The target is the endoribonuclease Nob1.

Target sequence: MYVLDASAFINEYHTTEQQATVPMVREELEDESAYRYDAMEGSGMHIHIPDEETVERIERAARETGDLETLSETDIRLVAVAFELDGRLVTDDYAMQNVAEKLEVAVELIAREGISEQRNWLFQCAGCGREFDENHDRCPICGSDLTRKNPSSA

Starting binder sequence: SEKLKKAKEKLEELAKKYDIDLSEYNELMDPNDLKALEQLLKILERFDKKMKEAAGDPEGEKKALKEFERSLEEFYIYLMYYYKRRLRRRRQ

A model of the two together, with the target as the first chain:
Amino acid sequence: MYVLDASAFINEYHTTEQQATVPMVREELEDESAYRYDAMEGSGMHIHIPDEETVERIERAARETGDLETLSETDIRLVAVAFELDGRLVTDDYAMQNVAEKLEVAVELIAREGISEQRNWLFQCAGCGREFDENHDRCPICGSDLTRKNPSSA
Amino acid sequence: SEKLKKAKEKLEELAKKYDIDLSEYNELMDPNDLKALEQLLKILERFDKKMKEAAGDPEGEKKALKEFERSLEEFYIYLMYYYKRRLRRRRQ
């Protein structure tokens, strides 16, 4: 079972394996990526609601790895679903990978060969709010830490 | 059925205890779907448990409320996007 985060739908990730995701991912998608999510649900993708006890377990693990503050509610629930289903978490998010590793949840990267454009807002300065397509040690403008930003609709 | 009636009664009890408006959820759910009712009841019962455990602790009560709100939001999204579509597929 492959558990897909929002960026899998945005970046057109493809697999022949069984897929699962959470309801909240749909709210992060717009236009074509939202259509892909809905089409995949109609074709058999599982929409799974994780137990809150599992969500609490993921939150504790994330606190221990130091990633709790950088993970969204959706990210926490995706890791919870992957844990519950003994599935493979499909994500490029380093914080999700760290938590998944601690919990022995298998991970697969989304990274598409041939993607040359960084329209994803992967890293955002916690101090000034400027966005970067590369992870810098610190914000080159104000020196604050960078955080990973999940795609969201406006 | 007797299980359906008991689930509805408990749900109404908890909603009244905490002054929770479930009208949107009742509009989206089939009133005869025990499984959907039990999922909603599970959310409220967990909230009641957490509030009792946190009684007198404002931070604990805030955490319980936050958990409850995110659980309701996820269930609402499921009801809005997938519940009715899955019911129609089962009846075909």

All structures and outcomes here were predicted by a model rather than measured, and real binding may differ.

## Candidate 1

R46→Y and Y82→R together were predicted to improve binding. Binder position 46 traded a salt bridge with target E56 for a hydrogen bond and packing, while position 82 lost its packing against target Y37, E41 and I47. The binder shifted, and its Y81 gained hydrogen bonds to target R26 and D38. The new placement may explain the gain, though neither mutation can be credited alone. This became the parent sequence.

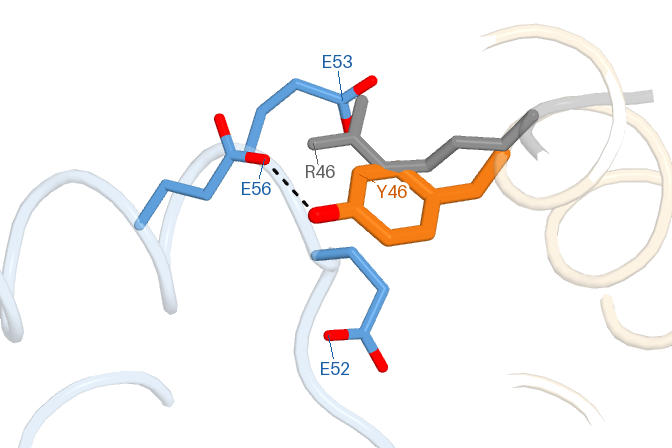
R46→Y near target E52, E53 and E56, with the old side chain gray, the new one orange and target residues blue. Each close-up shows one of several predicted models, with close polar atoms joined by dashes; the discussion ignores those that don't recur across predictions.

## Candidate 2

R70→K was predicted to impair binding. The binder's arginine had rested against target M24 and formed salt bridges with E27 and E73; lysine kept only the E73 bridge. Both are positive, but arginine's broader tip probably reached more partners.

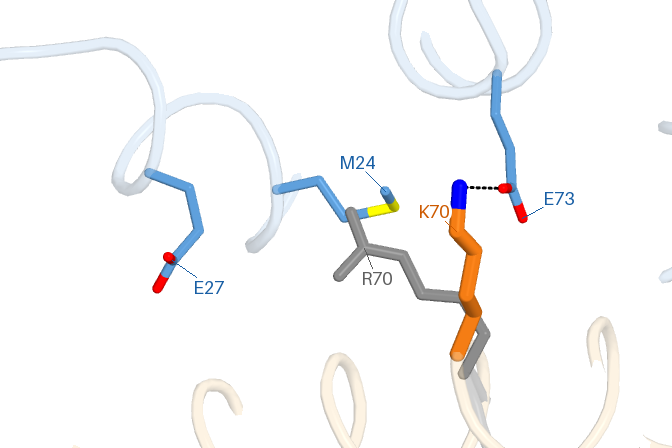
R70→K beside target M24, E27 and E73.

## Candidate 3

Combining K50→Q, E74→Q and Y81→F was predicted to be severely damaging. In the parent sequence, K50 and E74 formed salt bridges with target E56 and R77, respectively, and Y81 hydrogen-bonded to target R26 and D38. Removing those charges and the hydroxyl may have cost too much, but the model could not place this binder reliably, leaving its contacts unknown.

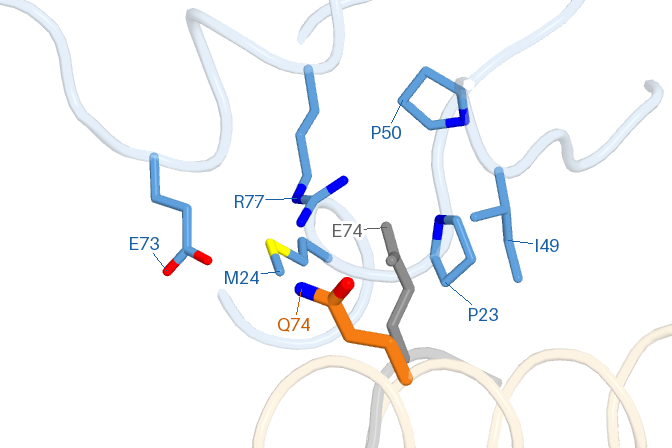
E74→Q, overlaid on the parent's pose, with target P23, M24, I49 and R77.

## Candidate 4

With E67→R, the binder was predicted to bind more tightly. Glutamate had made no lasting contact, whereas arginine lay against target E52 and E56 and formed salt bridges with both and with E59. A long side chain without negative charge apparently suited this acidic helix. The mutation was carried forward.

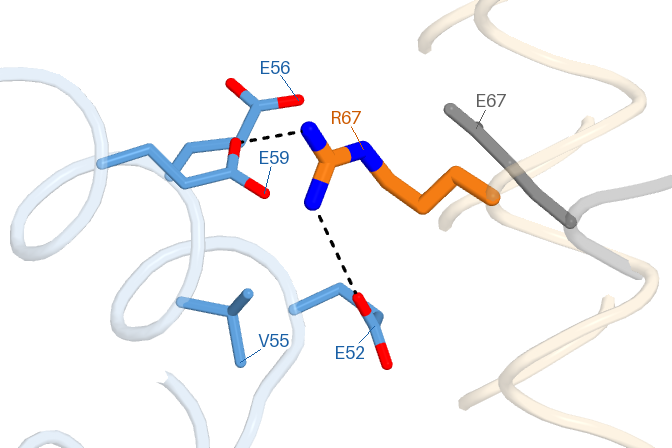
E67→R facing target E52, V55, E56 and E59.

## Candidate 5

R67→P underperformed the new parent sequence in silico. Proline only grazed target E52 and E56, and the arginine's salt bridges disappeared. Lacking a backbone amide hydrogen, proline may also have strained the binder's fourth helix.

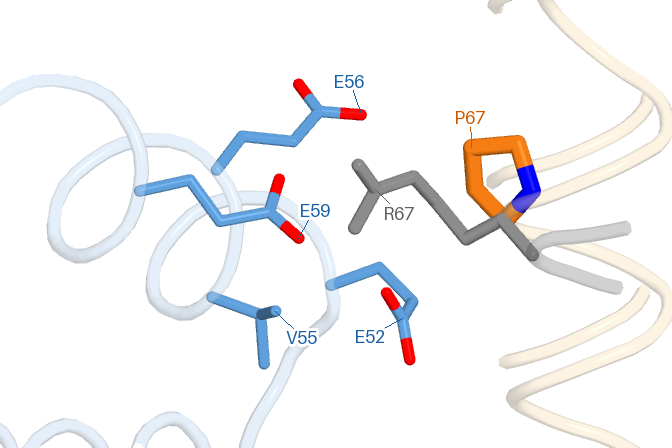
R67→P facing target E52, V55, E56 and E59.

## Candidate 6

Y78→N with Y81→E was predicted to diminish binding sharply. Binder N78 still touched target I49 and added P23. Position 81, however, lost its hydrogen bonds and most of its packing, and now held a negative charge near target E27, D38 and E41. Repulsion plausibly contributed, although the mutations were not tested separately.

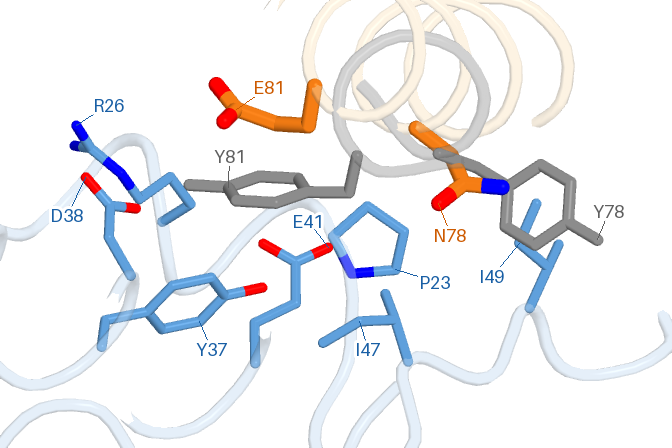
Y78→N and Y81→E among target P23, R26, D38, E41 and I49.

## Candidate 7

Y46→R, restoring the starting residue, was predicted to boost binding. Tyrosine had lain against target E52, E53 and E56; arginine instead formed a salt bridge with target D51. The binder shifted again: its K50 switched from target E56 to E53, and its Q39 hydrogen-bonded to the backbone of target I47. The original R46 had paired with target E56, so a residue's value probably depended on its surroundings. The parent sequence now carried R46, R67 and R82.

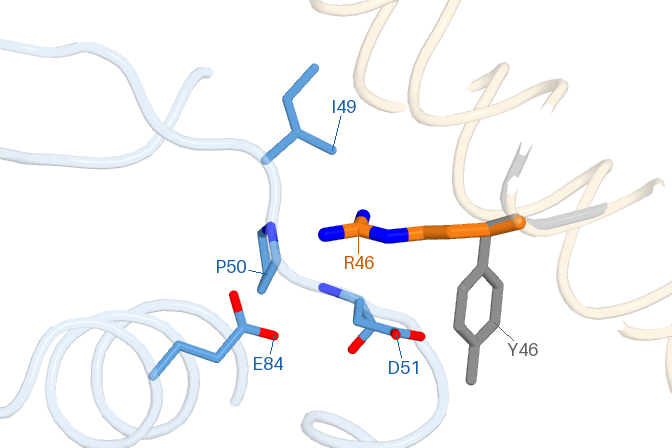
Y46→R, with the old binder overlaid on the new pose, near target I49, P50, D51 and E84.

## Candidate 8

A candidate bearing E74→M, I77→Y and R85→Y was predicted to bind far more weakly. Binder M74 kept the glutamate's packing but could not form its salt bridge with target R77. Binder Y77 retained target M24 while losing P23 and E27, and position 85 gave up its bridges to target D38 and E41. Lost charge pairing and poorer fit may both have mattered.

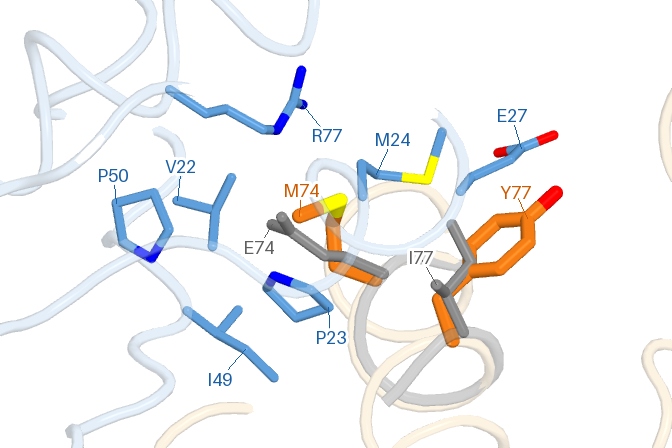
E74→M and I77→Y against target P23, M24, E27, I49 and R77.

## Candidate 9

R67→N plus Y78→E was predicted to impair binding greatly. The binder's shorter N67 still touched target E52 but lost the bridges to E53 and E56. Binder E78 stayed against target P23 and I47, placing a charge on a nonpolar patch close to the target's acidic E41, which was probably costly.

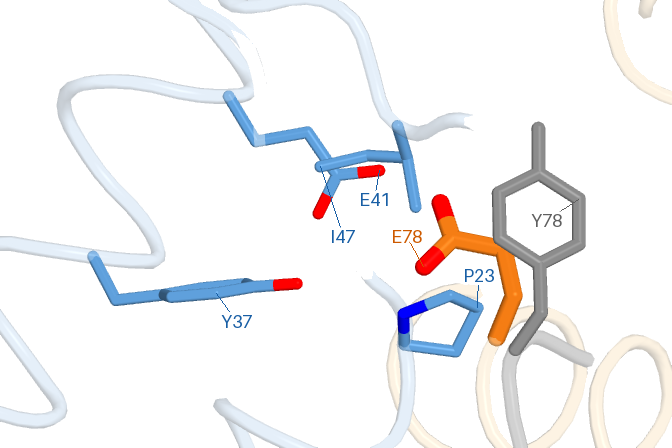
Y78→E near target P23, Y37, E41 and I47.

## Candidate 10

Q39→F was predicted to be damaging. In the binder's third helix, glutamine had touched target I49 and hydrogen-bonded to the I47 backbone. Phenylalanine did neither and leaned on target I47 instead, suggesting that a bulky ring fitted this loop less well.

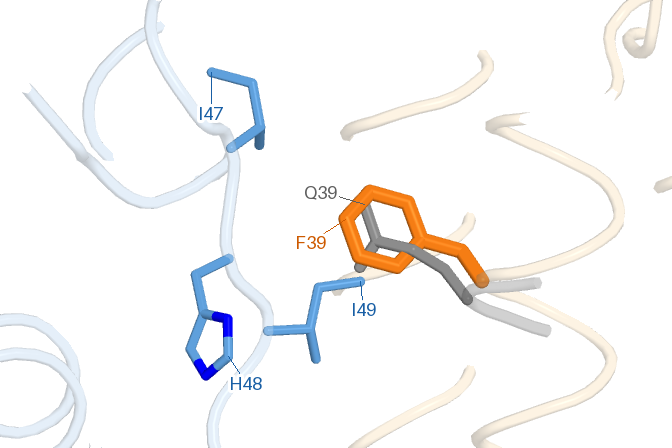
Q39→F beside target I47, H48 and I49.

## Candidate 11

I77→K, Y78→V and R85→Y together underperformed in silico. Binder K77 gained a salt bridge with target E27 but left M24, while binder V78 kept the tyrosine's packing partners. Position 85 lost its bridges to target D38 and E41, and binder R70 lost those to target E52 and E59. The new charge pair apparently could not offset the losses.

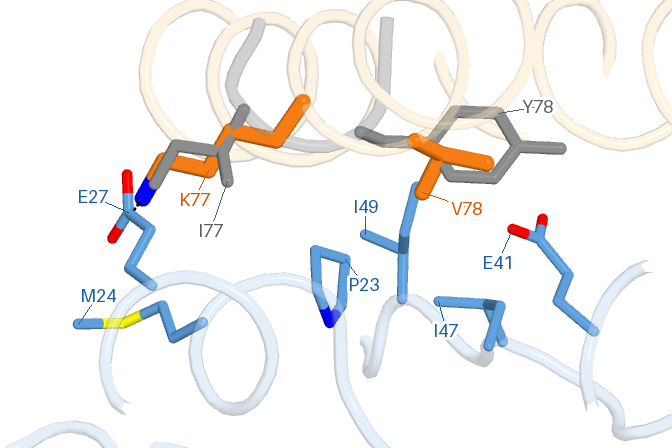
I77→K and Y78→V with target P23, M24, E27 and I47.

## Candidate 12

R85→N was predicted to be tolerated, with binding about unchanged. Asparagine made no persistent contact where arginine had bridged target D38 and E41, while binder R46 gained a hydrogen bond to the target's I49 backbone. Those bridges may have been worth little, as often happens when water competes for the charges. The parent sequence kept R85.

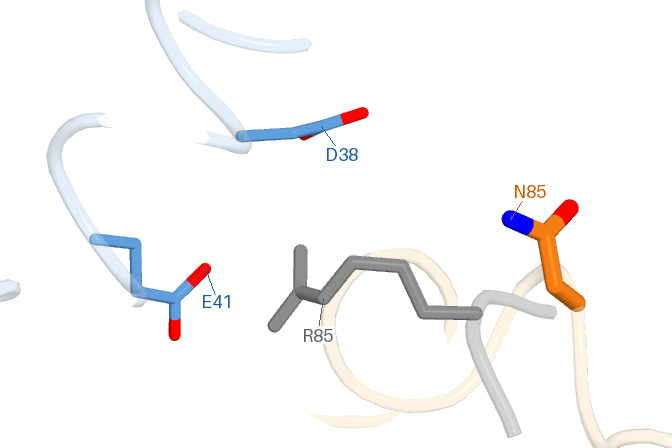
R85→N near target D38 and E41.

## Candidate 13

R46→H and I77→F were predicted to diminish binding steeply. Histidine, shorter and mostly neutral, left target D51 for E52 and E56, and phenylalanine lost the isoleucine's contact with target M24. The binder shifted, its K50 returning to target E56 and its Q39 releasing the target backbone. Undoing the arrangement from candidate 7 may account for part of the drop.

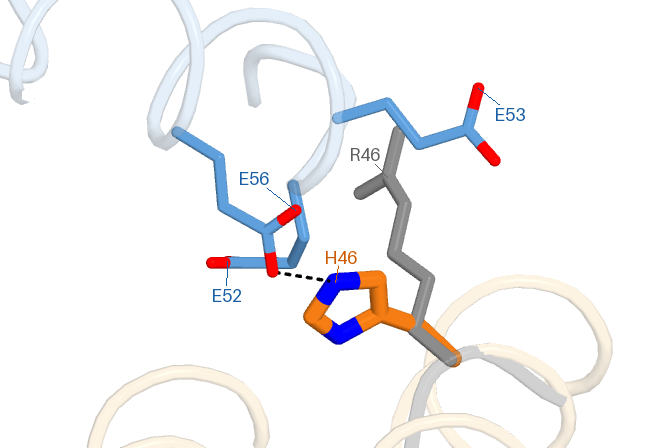
R46→H, with the old binder overlaid on the new pose, near target E52, E53 and E56.

## Candidate 14

K50→R with R85→K left predicted binding essentially unchanged. Binder R50 kept the salt bridge to target E53 and added one to D51, whereas binder K85 lost hold of target D38 and E41. The effects may have cancelled, or both may have been small. Neither mutation was kept.

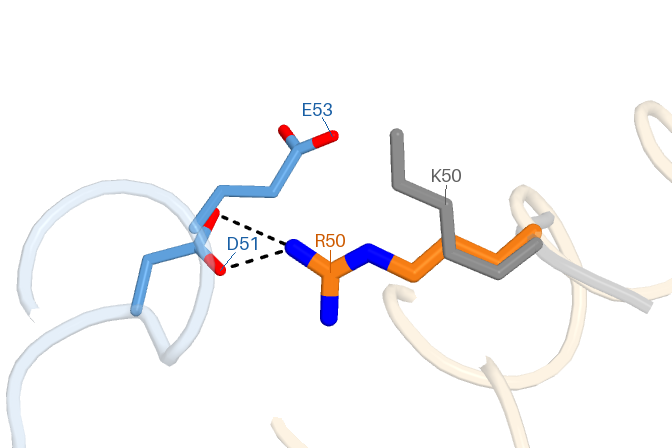
K50→R beside target D51 and E53.

## Candidate 15

The combination of Q39→L, R67→M and Y81→T outperformed the parent sequence in silico. Binder L39 stayed against target I49 without glutamine's hydrogen bond. Binder M67 packed against target E52 and E53 without salt bridges, and binder T81 kept target R26 but lost E27. These local losses do not explain the gain. Compensation may have come from binder K63, which took over the bridge to target E56, and binder R46, which hydrogen-bonded to the target's I49 backbone. All three mutations were carried forward.

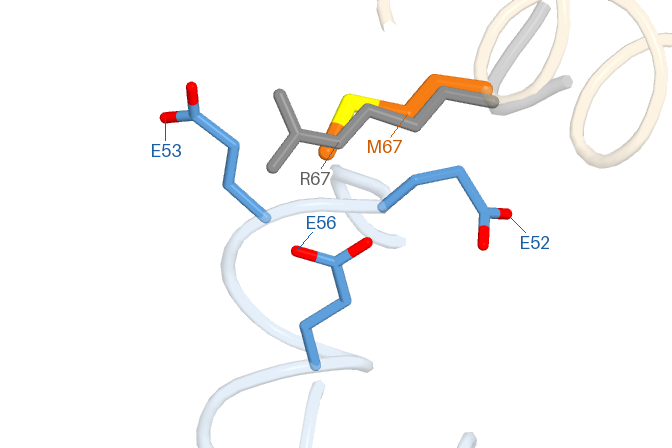
R67→M facing target E52, E53 and E56.

## Candidate 16

With L39→V, the binder was predicted to bind more weakly. Both side chains touched target I49, so the contacts offer little explanation. Valine is shorter and less comfortable in a helix than leucine, and either property could have mattered.

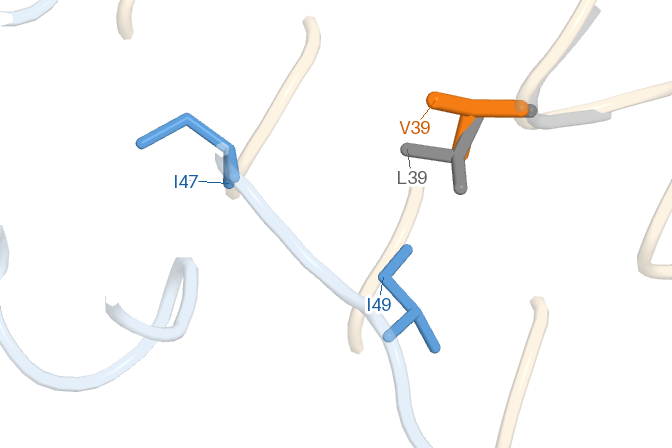
L39→V beside target I47 and I49.

## Candidate 17

L39→R together with E74→K was predicted to be highly damaging. The model found no dependable placement for this candidate. In the parent sequence, both positions touched target I49, and E74 paired with target R77. The mutations would presumably set a charge against nonpolar I49 and turn the attraction to R77 into repulsion.

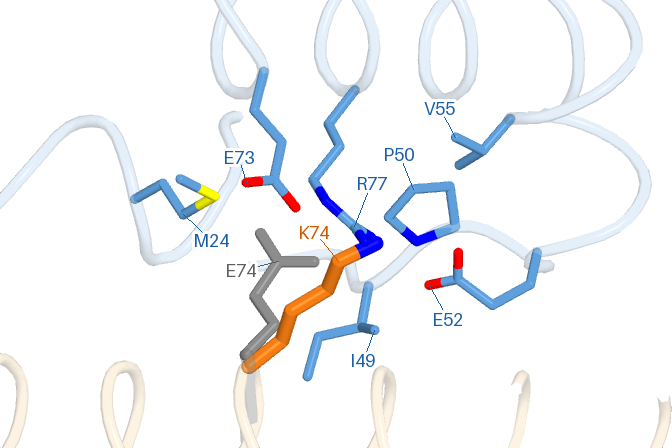
E74→K, overlaid on the parent's pose, with target M24, I49, E52 and R77.

## The resulting design

Candidate 15 was the best overall and was predicted to bind far more tightly than the starting binder. Its net mutations were Q39→L, E67→M, Y81→T and Y82→R, and its interface was modelled with confidence.

Final binder sequence: SEKLKKAKEKLEELAKKYDIDLSEYNELMDPNDLKALELLLKILERFDKKMKEAAGDPEGEKKALKMFERSLEEFYIYLMTRYKRRLRRRRQ

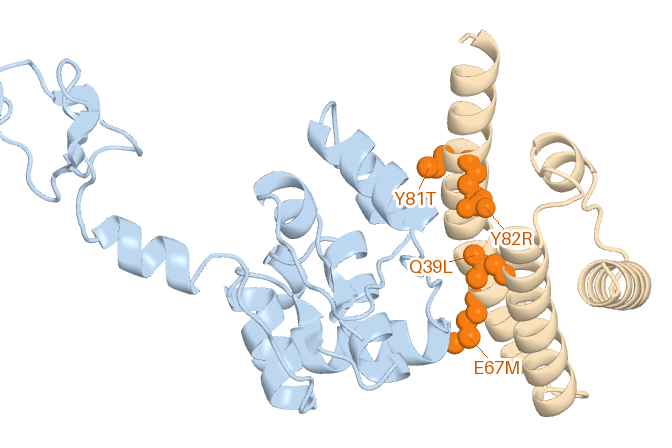
The final complex, with the target pale blue, the binder pale orange and side chains that differ from the start as orange spheres.

## What Nob1 wants from a binder

The predictions favored nonpolar packing around target P23, M24, I47 and I49, supplied by binder L39, F75, I77 and Y78. Leucine did better than valine at position 39, and phenylalanine did worse than glutamine. Within this patch, binder E74 paired with target R77. Every candidate that replaced binder E74, I77 or Y78 fared worse, though always with other mutations present.

Around the patch, the predictions favored positive side chains facing the target's acids: arginine at binder position 46 near target D51, arginine rather than lysine at 70, and either at 50. Binder position 67 suited a long side chain, arginine or methionine. Position 85 was permissive, and position 81 accepted threonine alongside other mutations.

The predictions argued against proline at binder position 67 and, less certainly because the mutations came in groups, against acids at 78 or 81 and against neutralizing or reversing the charge at 74.